Designing a minibinder against a bacterial DUF86 domain-containing protein

Target sequence: MNSGDLQRIMHILTYCRDIESFIKRFGMDYQAFIMDRAYFNAVSMCILQIGELANGLSVEFREETKEQMQWDLIRGMRNWLAHAYTEMDENVIWETATNSIPVLLHFCKKVIAQVTNDKGL

Starting binder sequence: SERRAAREEMARLLLDLLDRLRADADDDDDDDDDELRRAVRALADAFAASRPVLFERMIMRVIVYLAPRRHPRLAGYVERTRRRVEELARQ

This is the structural model for those sequences.
Amino acid sequence: MNSGDLQRIMHILTYCRDIESFIKRFGMDYQAFIMDRAYFNAVSMCILQIGELANGLSVEFREETKEQMQWDLIRGMRNWLAHAYTEMDENVIWETATNSIPVLLHFCKKVIAQVTNDKGL
Amino acid sequence: SERRAAREEMARLLLDLLDRLRADADDDDDDDDDELRRAVRALADAFAASRPVLFERMIMRVIVYLAPRRHPRLAGYVERTRRRVEELARQ
């Protein structure tokens, strides 16, 4: 894994943590999510940025980790948000934020931890 | 089990869609066409392995949005595939 990949993974983790913070701040409540455009837009922007960052990961890194993370699918999120925003379904964003983002967060923490261990630290 | 059989059929339906997308492709394909085919293949592979698909609903929306726009001749087929996959997912 090169240093650019590590920087992107750390940045993805930051956006995952931001989503967690927004859920804590605004509430783990779907009705609150669809009623508050600031909440919806804050979460949606984080997901878009995660897709952008995934798009920048090296081919080598994506191949090395493809058994744990379906990168081709995560990169598709960015393309969908960029092209189909007006057809966005709030329940799809909500499910992504509440069900999928925690798994991605855990994966990013494992990758960062493994890099630290591989350096013999 | 009925869930494993349903996911295997979902995989078959998506692989059939992938074949049609490839057959309808031309030399002017761009990054969106590549992304579409990769998304369909990745989803089919995950269903075939009976693994949970991270971001499954988001990815289906990508496929449903892009496929008929990039391949208008397949719009009817894409809609039928979407309906059948969603029916199987409820089993």
């Amino acid at each position: 894994m090169n240093s650019g990949d590590l920087q992107r993974i750390m940045h993805i983790l930051t956006y995952c943590r931001d989503i967690e913070s927004f859920i804590k701040r605004f509430g783990m409540d779907y009705q609150a999510f669809i009623m508050d455009r600031a909440y919806f837009n804050a979460v949606s922007m984080c997901i878009l940025q995660i897709g952008e960052l995934a798009n920048g990961l090296s081919v080598e890194f994506r191949e090395e980790t493809k058994e744990q993370m379906q990168w081709d699918l995560i990169r598709g999120m960015r393309n969908w948000l960029a092209h189909a925003y007006t057809e966005m379904d709030e329940n799809v964003i909500w499910e992504t934020a509440t069900n999928s983002i925690p798994v991605l967060l855990h994966f990013c923490k494992k990758v960062i931890a493994q890099v630290t261990n591989d350096k013999g630290l | 089990s009925e869930r494993r059989a349903a996911r295997e059929e979902m995989a078959r339906l998506l692989l059939d869609l992938l074949d049609r997308l490839r057959a309808d492709a031309d030399d002017d394909d761009d990054d969106d066409d590549d992304e579409l085919r990769r998304a369909v293949r990745a989803l089919a592979d995950a269903f075939a392995a009976s693994r949970p698909v991270l971001f499954e609903r988001m990815i289906m929306r990508v496929i449903v949005y892009l496929a008929p726009r990039r391949h208008p001749r397949l719009a009817g087929y894409v809609e039928r595939t979407r309906r059948r996959v969603e029916e199987l997912a409820r089993q």

All structures and effects on binding described here are predicted by computation, and none has been measured.

1. Problem: In helix 2 of the binder, E35 rests against target G76 and hydrogen-bonds to its backbone. What does E35Q do? Solution: The substitution is predicted to be neutral, so the starting design remains the template, the best design so far on which each variant is built. Q35 only grazes target G76 and N79, suggesting that the original hydrogen bond contributes little.

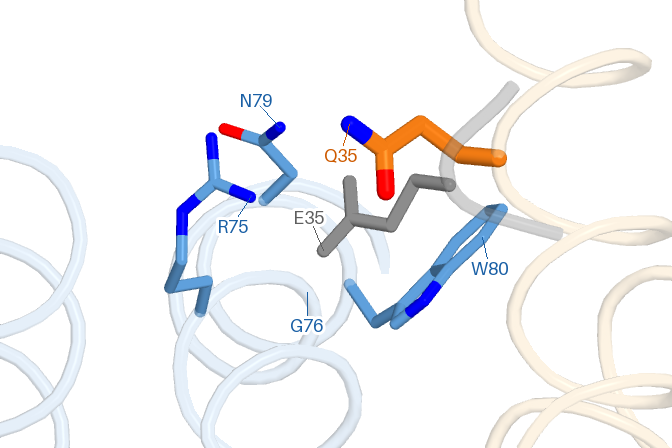
E35Q near target R75, G76, N79 and W80, with the old side chain in gray, the new one in orange and target residues in blue. Dashes in these pictures mark polar contacts in a single prediction; the text goes by what most predictions agree on, which may be fewer bonds.

2. Problem: Binder E35 contacts target G76, while A39, a helical turn away, brushes target L73. How do E35K and A39R fare together? Solution: They are predicted to impair binding severely, and no reliable pose emerges. Added positive charge near target R75 may be unfavorable, though neither substitution is tested alone.

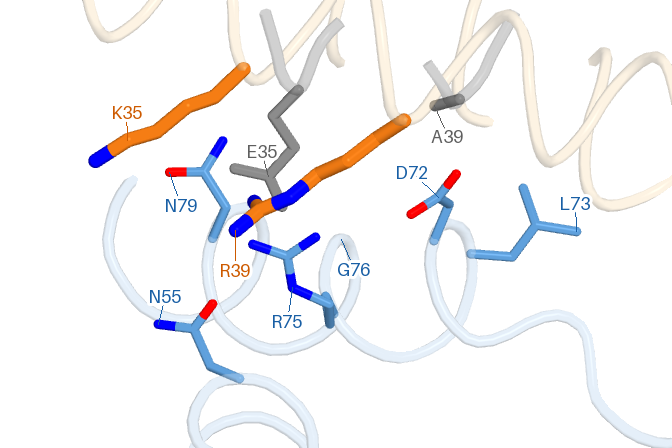
E35K and A39R, overlaid on the template's pose, near target D72, L73, R75 and G76.

3. Problem: L54, in the binder loop between helices 2 and 3, lies against target M69, S100 and V103. What follows from L54E? Solution: The variant is expected to be a weaker binder. Its placement is uncertain, but a carboxylate would probably give up water for little return on this largely nonpolar patch.

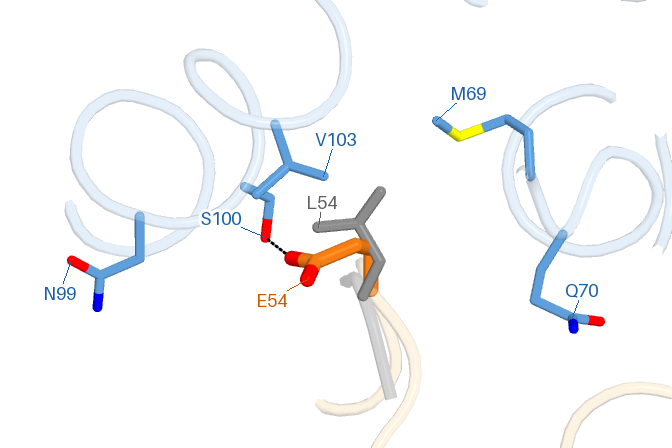
L54E beside target M69, S100 and V103.

4. Problem: I59, in binder helix 3, presses against target L73. What is the effect of I59A? Solution: The modelled interface improves, and this variant becomes the template. A59 hardly reaches L73, but binder A42 now meets target D72 and binder R51 meets target E67. Removing a bulky, branched side chain may let the neighboring parts of the binder settle closer.

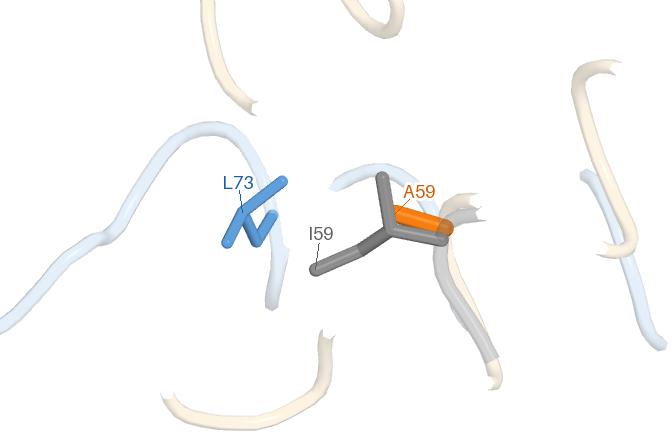
I59A beside target L73.

5. Problem: Binder E35 now touches target N79, and loop residue F55 sits among target I74, M77, T96, S100, I101 and L104. What happens with E35R and F55Y? Solution: The pair is predicted to be strongly deleterious, leaving no dependable pose. Burying a tyrosine hydroxyl in a mostly hydrophobic pocket could be costly, as could placing arginine near target R75.

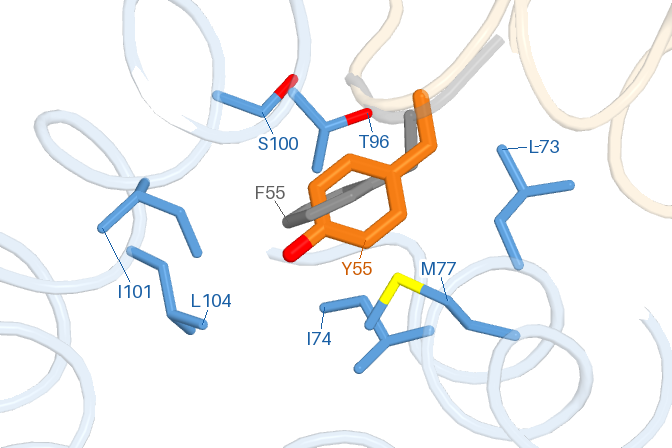
F55Y among target I74, M77, T96, S100, I101 and L104.

6. Problem: Binder D32 hydrogen-bonds to target H83, and binder R69 forms a salt bridge with target E87. What do D32E and R69K do? Solution: Predicted binding is about the same, and the template stays. Neither new side chain keeps a steady target contact, while binder E35 gains a hydrogen bond to target N79. The lost polar contacts may be worth little in competition with water, or may be offset elsewhere.

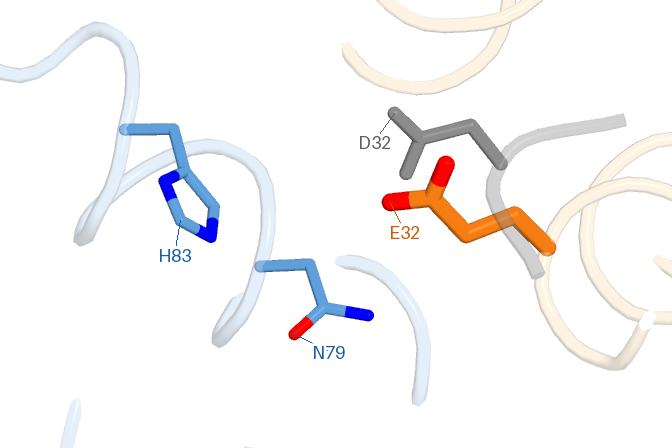
D32E near target N79 and H83.

7. Problem: Binder E35 touches target N79, while Y65 in helix 3 lies against target H83, A84 and E87 and hydrogen-bonds to the H83 backbone. How do E35F and Y65M fare? Solution: They are expected to reduce affinity. F35 contacts target R75 and G76, and M65 keeps H83 and A84 but loses E87 and the hydrogen bond. The new nonpolar contacts may not repay those losses, although either substitution could be responsible.

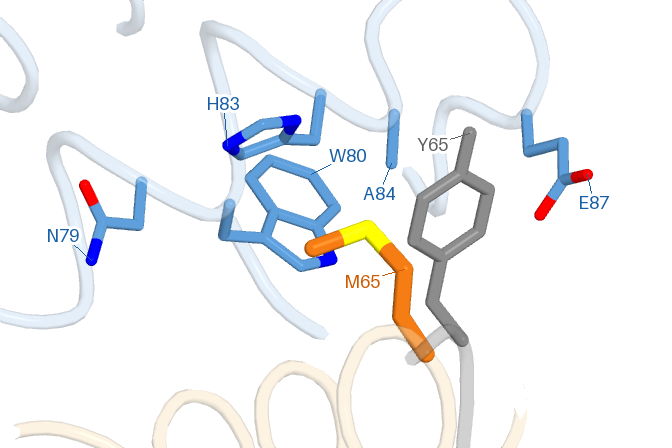
Y65M near target W80, H83, A84 and E87.

8. Problem: Binder L54 contacts target M69, S100 and V103, with a backbone hydrogen bond to Q70. Binder R57 hydrogen-bonds to target N91 and lies along V92 and E95. What comes of L54I with R57K? Solution: The pair is predicted to be neutral and is not carried forward. I54 keeps the packing without the hydrogen bond, and K57 touches only E95, so those bonds appear dispensable here.

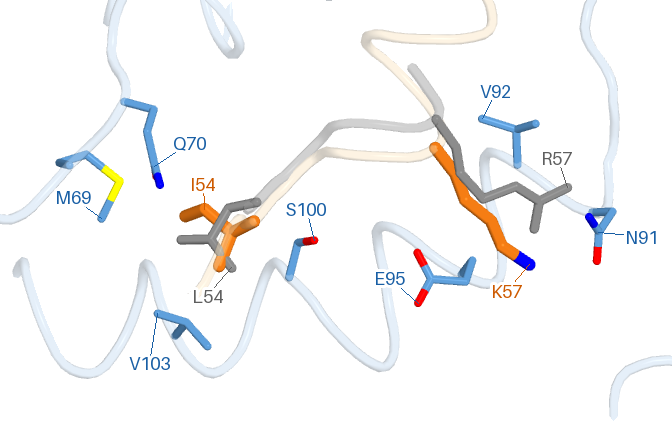
L54I and R57K near target M69, N91, V92, E95, S100 and V103.

9. Problem: Binder E35 touches target N79, while R73 in binder helix 4 has no lasting target contact. What is the result of E35Q with R73S? Solution: The pair is predicted to improve binding greatly and gives the new template. Q35 hydrogen-bonds to target N55 and leans on R75, while S73 makes no steady contact. Binder V53, A59 and V62 gain contacts with target Q70, L73 and G76, respectively, as some others lapse. Since E35Q was neutral in the starting design, the gain may depend on the earlier I59A, an indirect effect of R73S, or both.

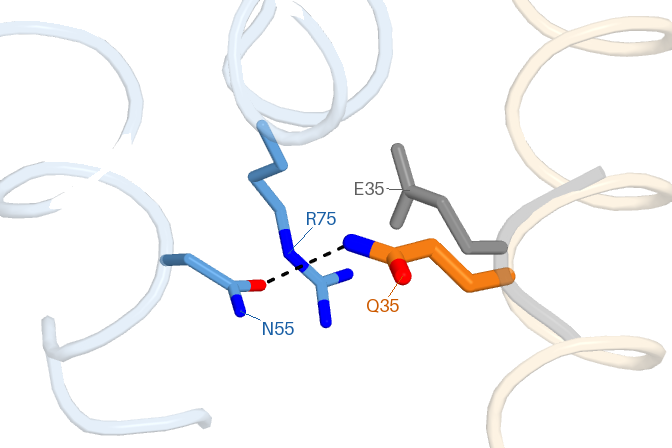
E35Q near target N55 and R75, with the earlier binder overlaid on the variant's pose.

10. Problem: Binder A39 just reaches target D72 and L73, and loop residue R51 now has no stable target partner. What do A39M and R51Q do? Solution: The modelled interface deteriorates. M39 gains a contact with target G76 and Q51 remains unengaged, so the contacts do not explain the result.

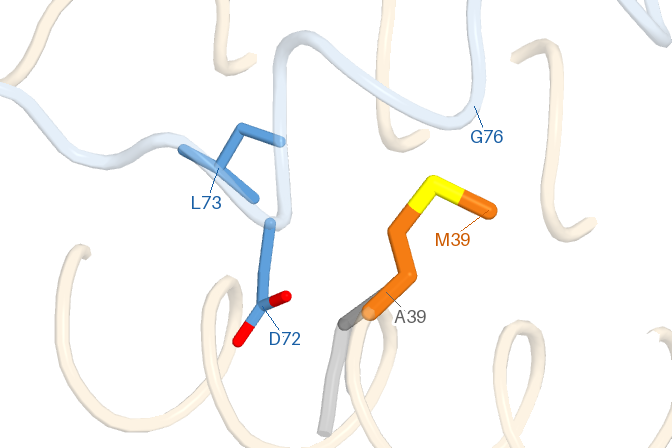
A39M near target D72, L73 and G76.

11. Problem: Binder Q35 engages target N55 and R75, and L43, further along helix 2, rests on target L73. What follows from Q35E with L43R? Solution: The variant is expected to be a much weaker binder and cannot be placed with confidence. Arginine is probably a poor partner for the hydrophobic L73, and losing the amide at binder position 35 may add to the cost.

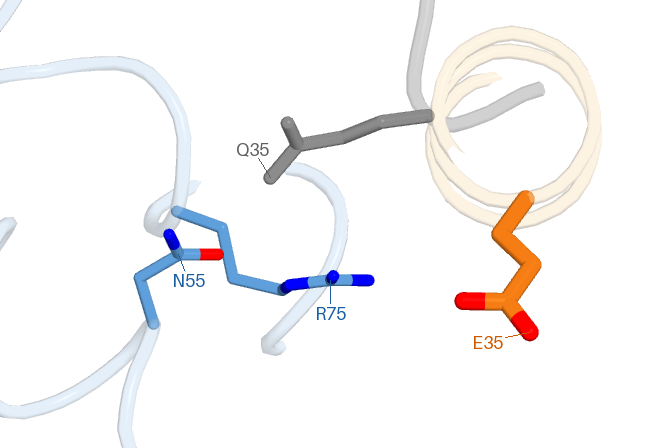
Q35E, overlaid on the template's pose, near target N55 and R75.

12. Problem: In this template, binder L54 touches target S100 and V103, and binder Y65 touches target W80 and H83. How do L54A and Y65S fare? Solution: They are expected to enhance affinity, and both enter the template. A54 keeps S100 and V103, and S65 keeps W80, although binder R61 loses its salt bridge with target D89. Smaller side chains may fit with less strain, but the contacts offer no clear explanation, and neither substitution can be credited alone.

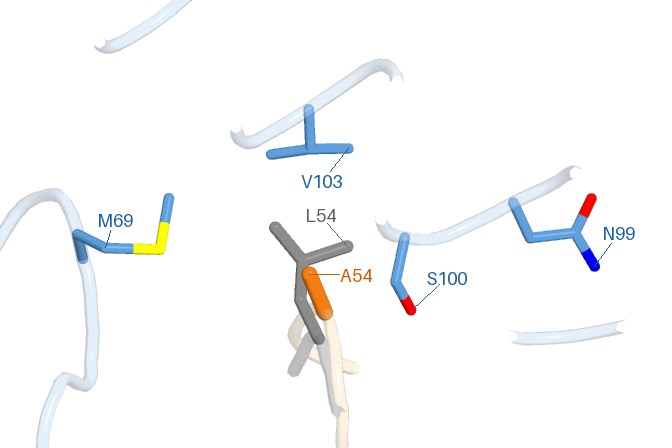
L54A near target M69, S100 and V103.

13. Problem: Binder L43 rests on target L73, and loop residue V53 on target Q70. What happens with L43W and V53I? Solution: The modelled interface deteriorates sharply. W43 has no steady target contact, I53 only skims Q70 and L73, and binder A42 and V62 lose target D72 and G76. The extra bulk may disturb the fit around L73, outweighing a new salt bridge between binder R51 and target E67.

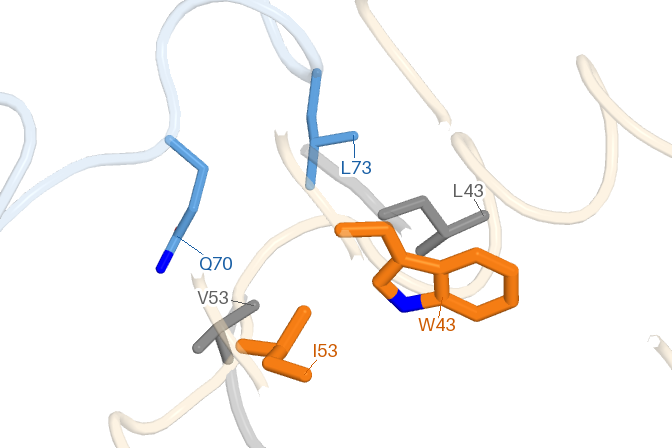
L43W and V53I near target Q70 and L73.

14. Problem: R61, in binder helix 3, lies against target W80 and V92. What does R61F do? Solution: It is predicted to impair binding severely. F61 keeps V92 but loses W80. A rigid ring probably cannot reproduce the reach of arginine, whose positive charge also suits an aromatic neighbor and the nearby target acids E87 and D89.

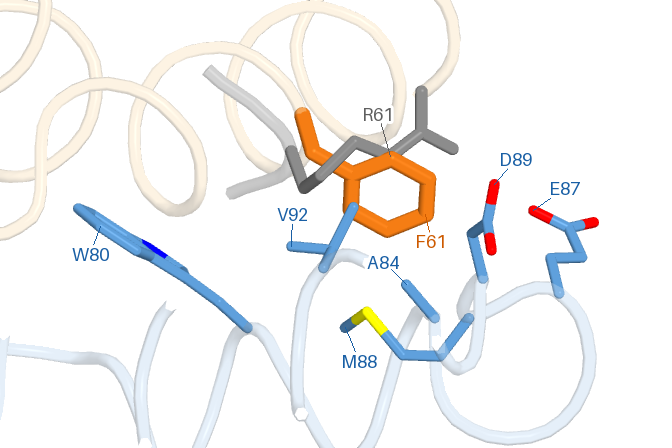
R61F among target W80, E87, D89 and V92.

15. Problem: With binder R61 still against target W80 and V92, what is the effect of R61H? Solution: The substitution is predicted to be strongly deleterious. H61 touches target W80, D89 and V92 and hydrogen-bonds to W80, but binder A42, V53 and A54 lose packing elsewhere. Contact with W80 is evidently not enough, and the length or charge of arginine could account for both results at this position.

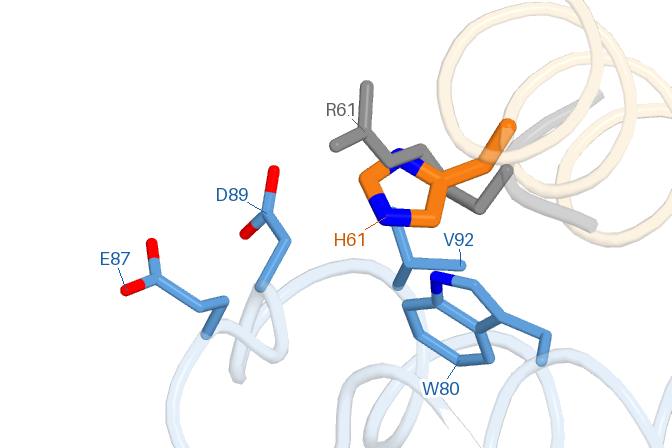
R61H among target W80, E87, D89 and V92.

16. Problem: Binder F55 occupies the pocket lined by target I74, M77, T96, S100, I101 and L104, with a backbone hydrogen bond to S100. What follows from F55I? Solution: The variant is expected to be a far weaker binder. I55 touches only target L73, the binder shifts, and its Q35 loses target N55 and R75. A shorter, branched side chain seems unable to fill the pocket and hold the binder in position.

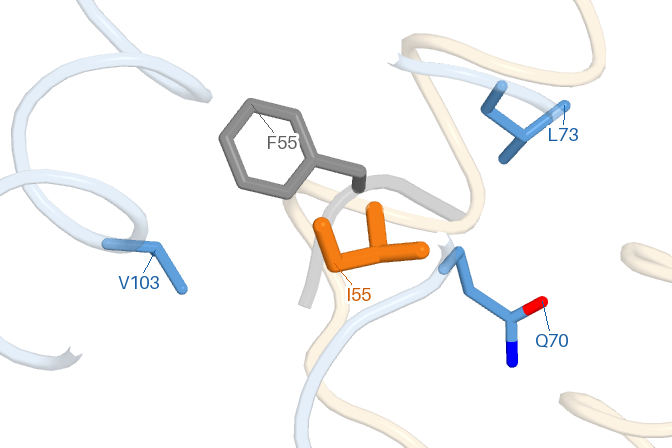
F55I near target Q70, L73 and V103, with the earlier binder overlaid on the variant's pose.

17. Problem: Binder Q35 contacts target N55 and R75, and binder F55 fills the same pocket. How do Q35E and F55W fare? Solution: They are expected to reduce affinity greatly. E35 trades those partners for target N79, while W55 loses target I101 and spreads onto M69 and L73. Binder R38, A42 and L43 lose packing against target D72 or L73. The larger ring may displace helix 2, though Q35E could also contribute.

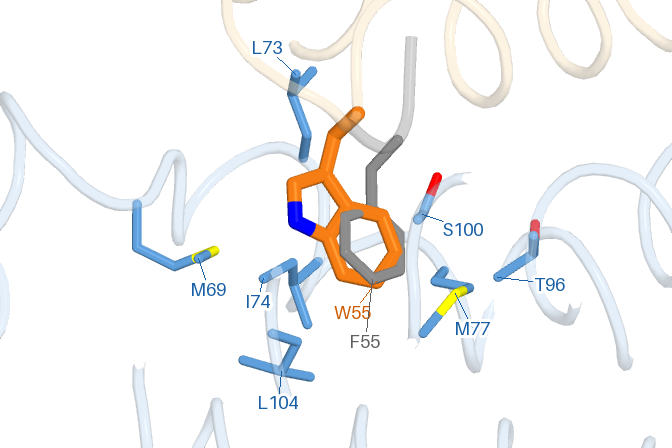
F55W among target M69, L73, I74, M77, T96, S100 and L104.

18. Problem: Binder A39 lightly touches target D72 and L73, and binder A54 sits on target S100 and V103. What comes of A39M with A54P? Solution: The pair is predicted to be neutral, leaving the template unchanged. M39 reaches target G76 and P54 adds target M69, while binder R38 loses target D72. The loop appears to accommodate proline, although opposing effects of the substitutions could cancel.

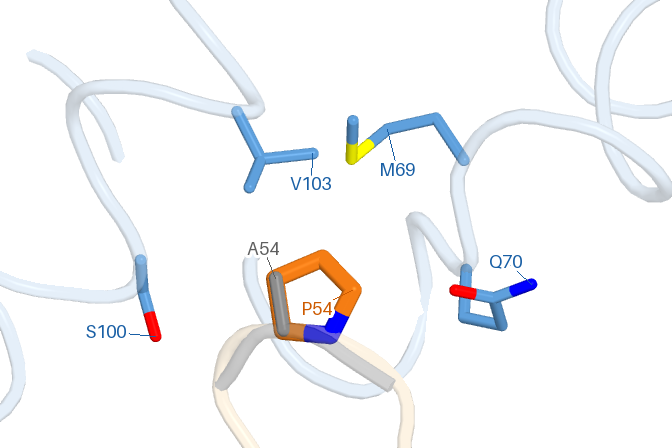
A54P near target M69, Q70, S100 and V103.

19. Problem: A46, in binder helix 2, grazes target L73, and binder F55 sits in its pocket by target I74 and M77. What do A46R and F55I do together? Solution: They are predicted to impair binding severely, with no trustworthy pose. F55I alone already causes a large predicted loss, so this variant says little about A46R.

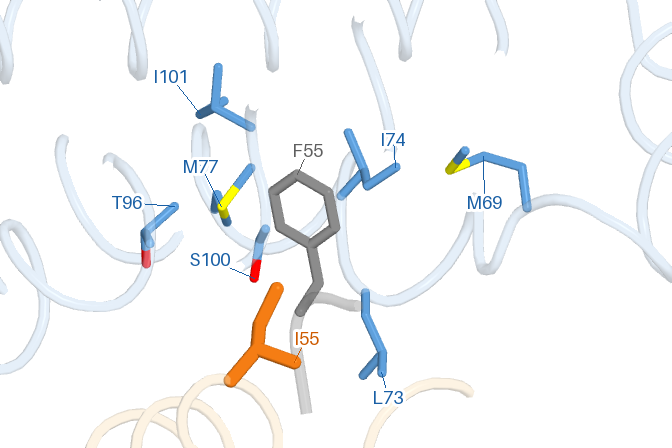
F55I near target L73, I74, M77, T96, S100 and I101.

The best design overall is variant 12, which carries E35Q, L54A, I59A, Y65S and R73S. Its interface is modelled with confidence, and it is expected to be a much stronger binder than the starting design.

Final binder sequence: SERRAAREEMARLLLDLLDRLRADADDDDDDDDDQLRRAVRALADAFAASRPVAFERMAMRVIVSLAPRRHPSLAGYVERTRRRVEELARQ

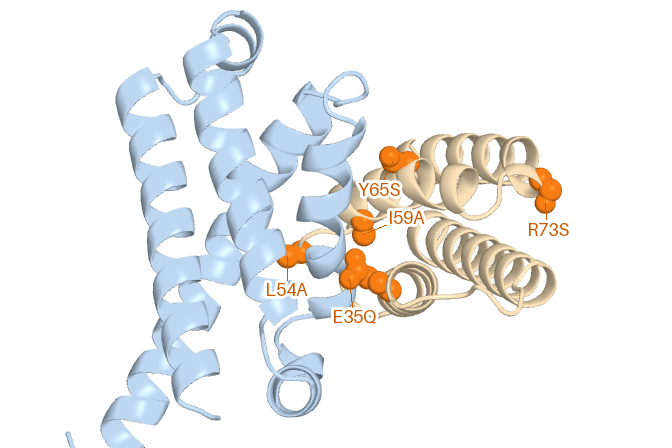
The final complex, with the target in pale blue, the binder in pale orange and the side chains that differ from the start as orange spheres.

The predictions favor a binder anchored by phenylalanine at position 55, in the target pocket around I74, M77, I101 and L104, and by arginine at position 61, against target W80 and V92. Every variant that replaces either fares far worse, although tyrosine and tryptophan at 55 are tried only alongside other substitutions. Binder M58 and V62, which are never varied, add nonpolar contact around target M77 and W80.

Around target L73, the predictions favor small to medium nonpolar side chains, as in binder A42, L43 and A59, with alanine preferred to isoleucine at 59. The favored design also has glutamine at 35, facing target N55 and R75, small residues at 54 and 65, and serine at 73 away from the interface, though these all arrive in pairs. The polar contacts of binder D32, R57 and R69 appear less important.

The predictions argue against glutamate at binder position 54 and, on the evidence of paired substitutions, against positive charge at 35 and a charged or very bulky residue at 43. Overall, they favor a close fit around the anchors over larger side chains that merely touch more of the target.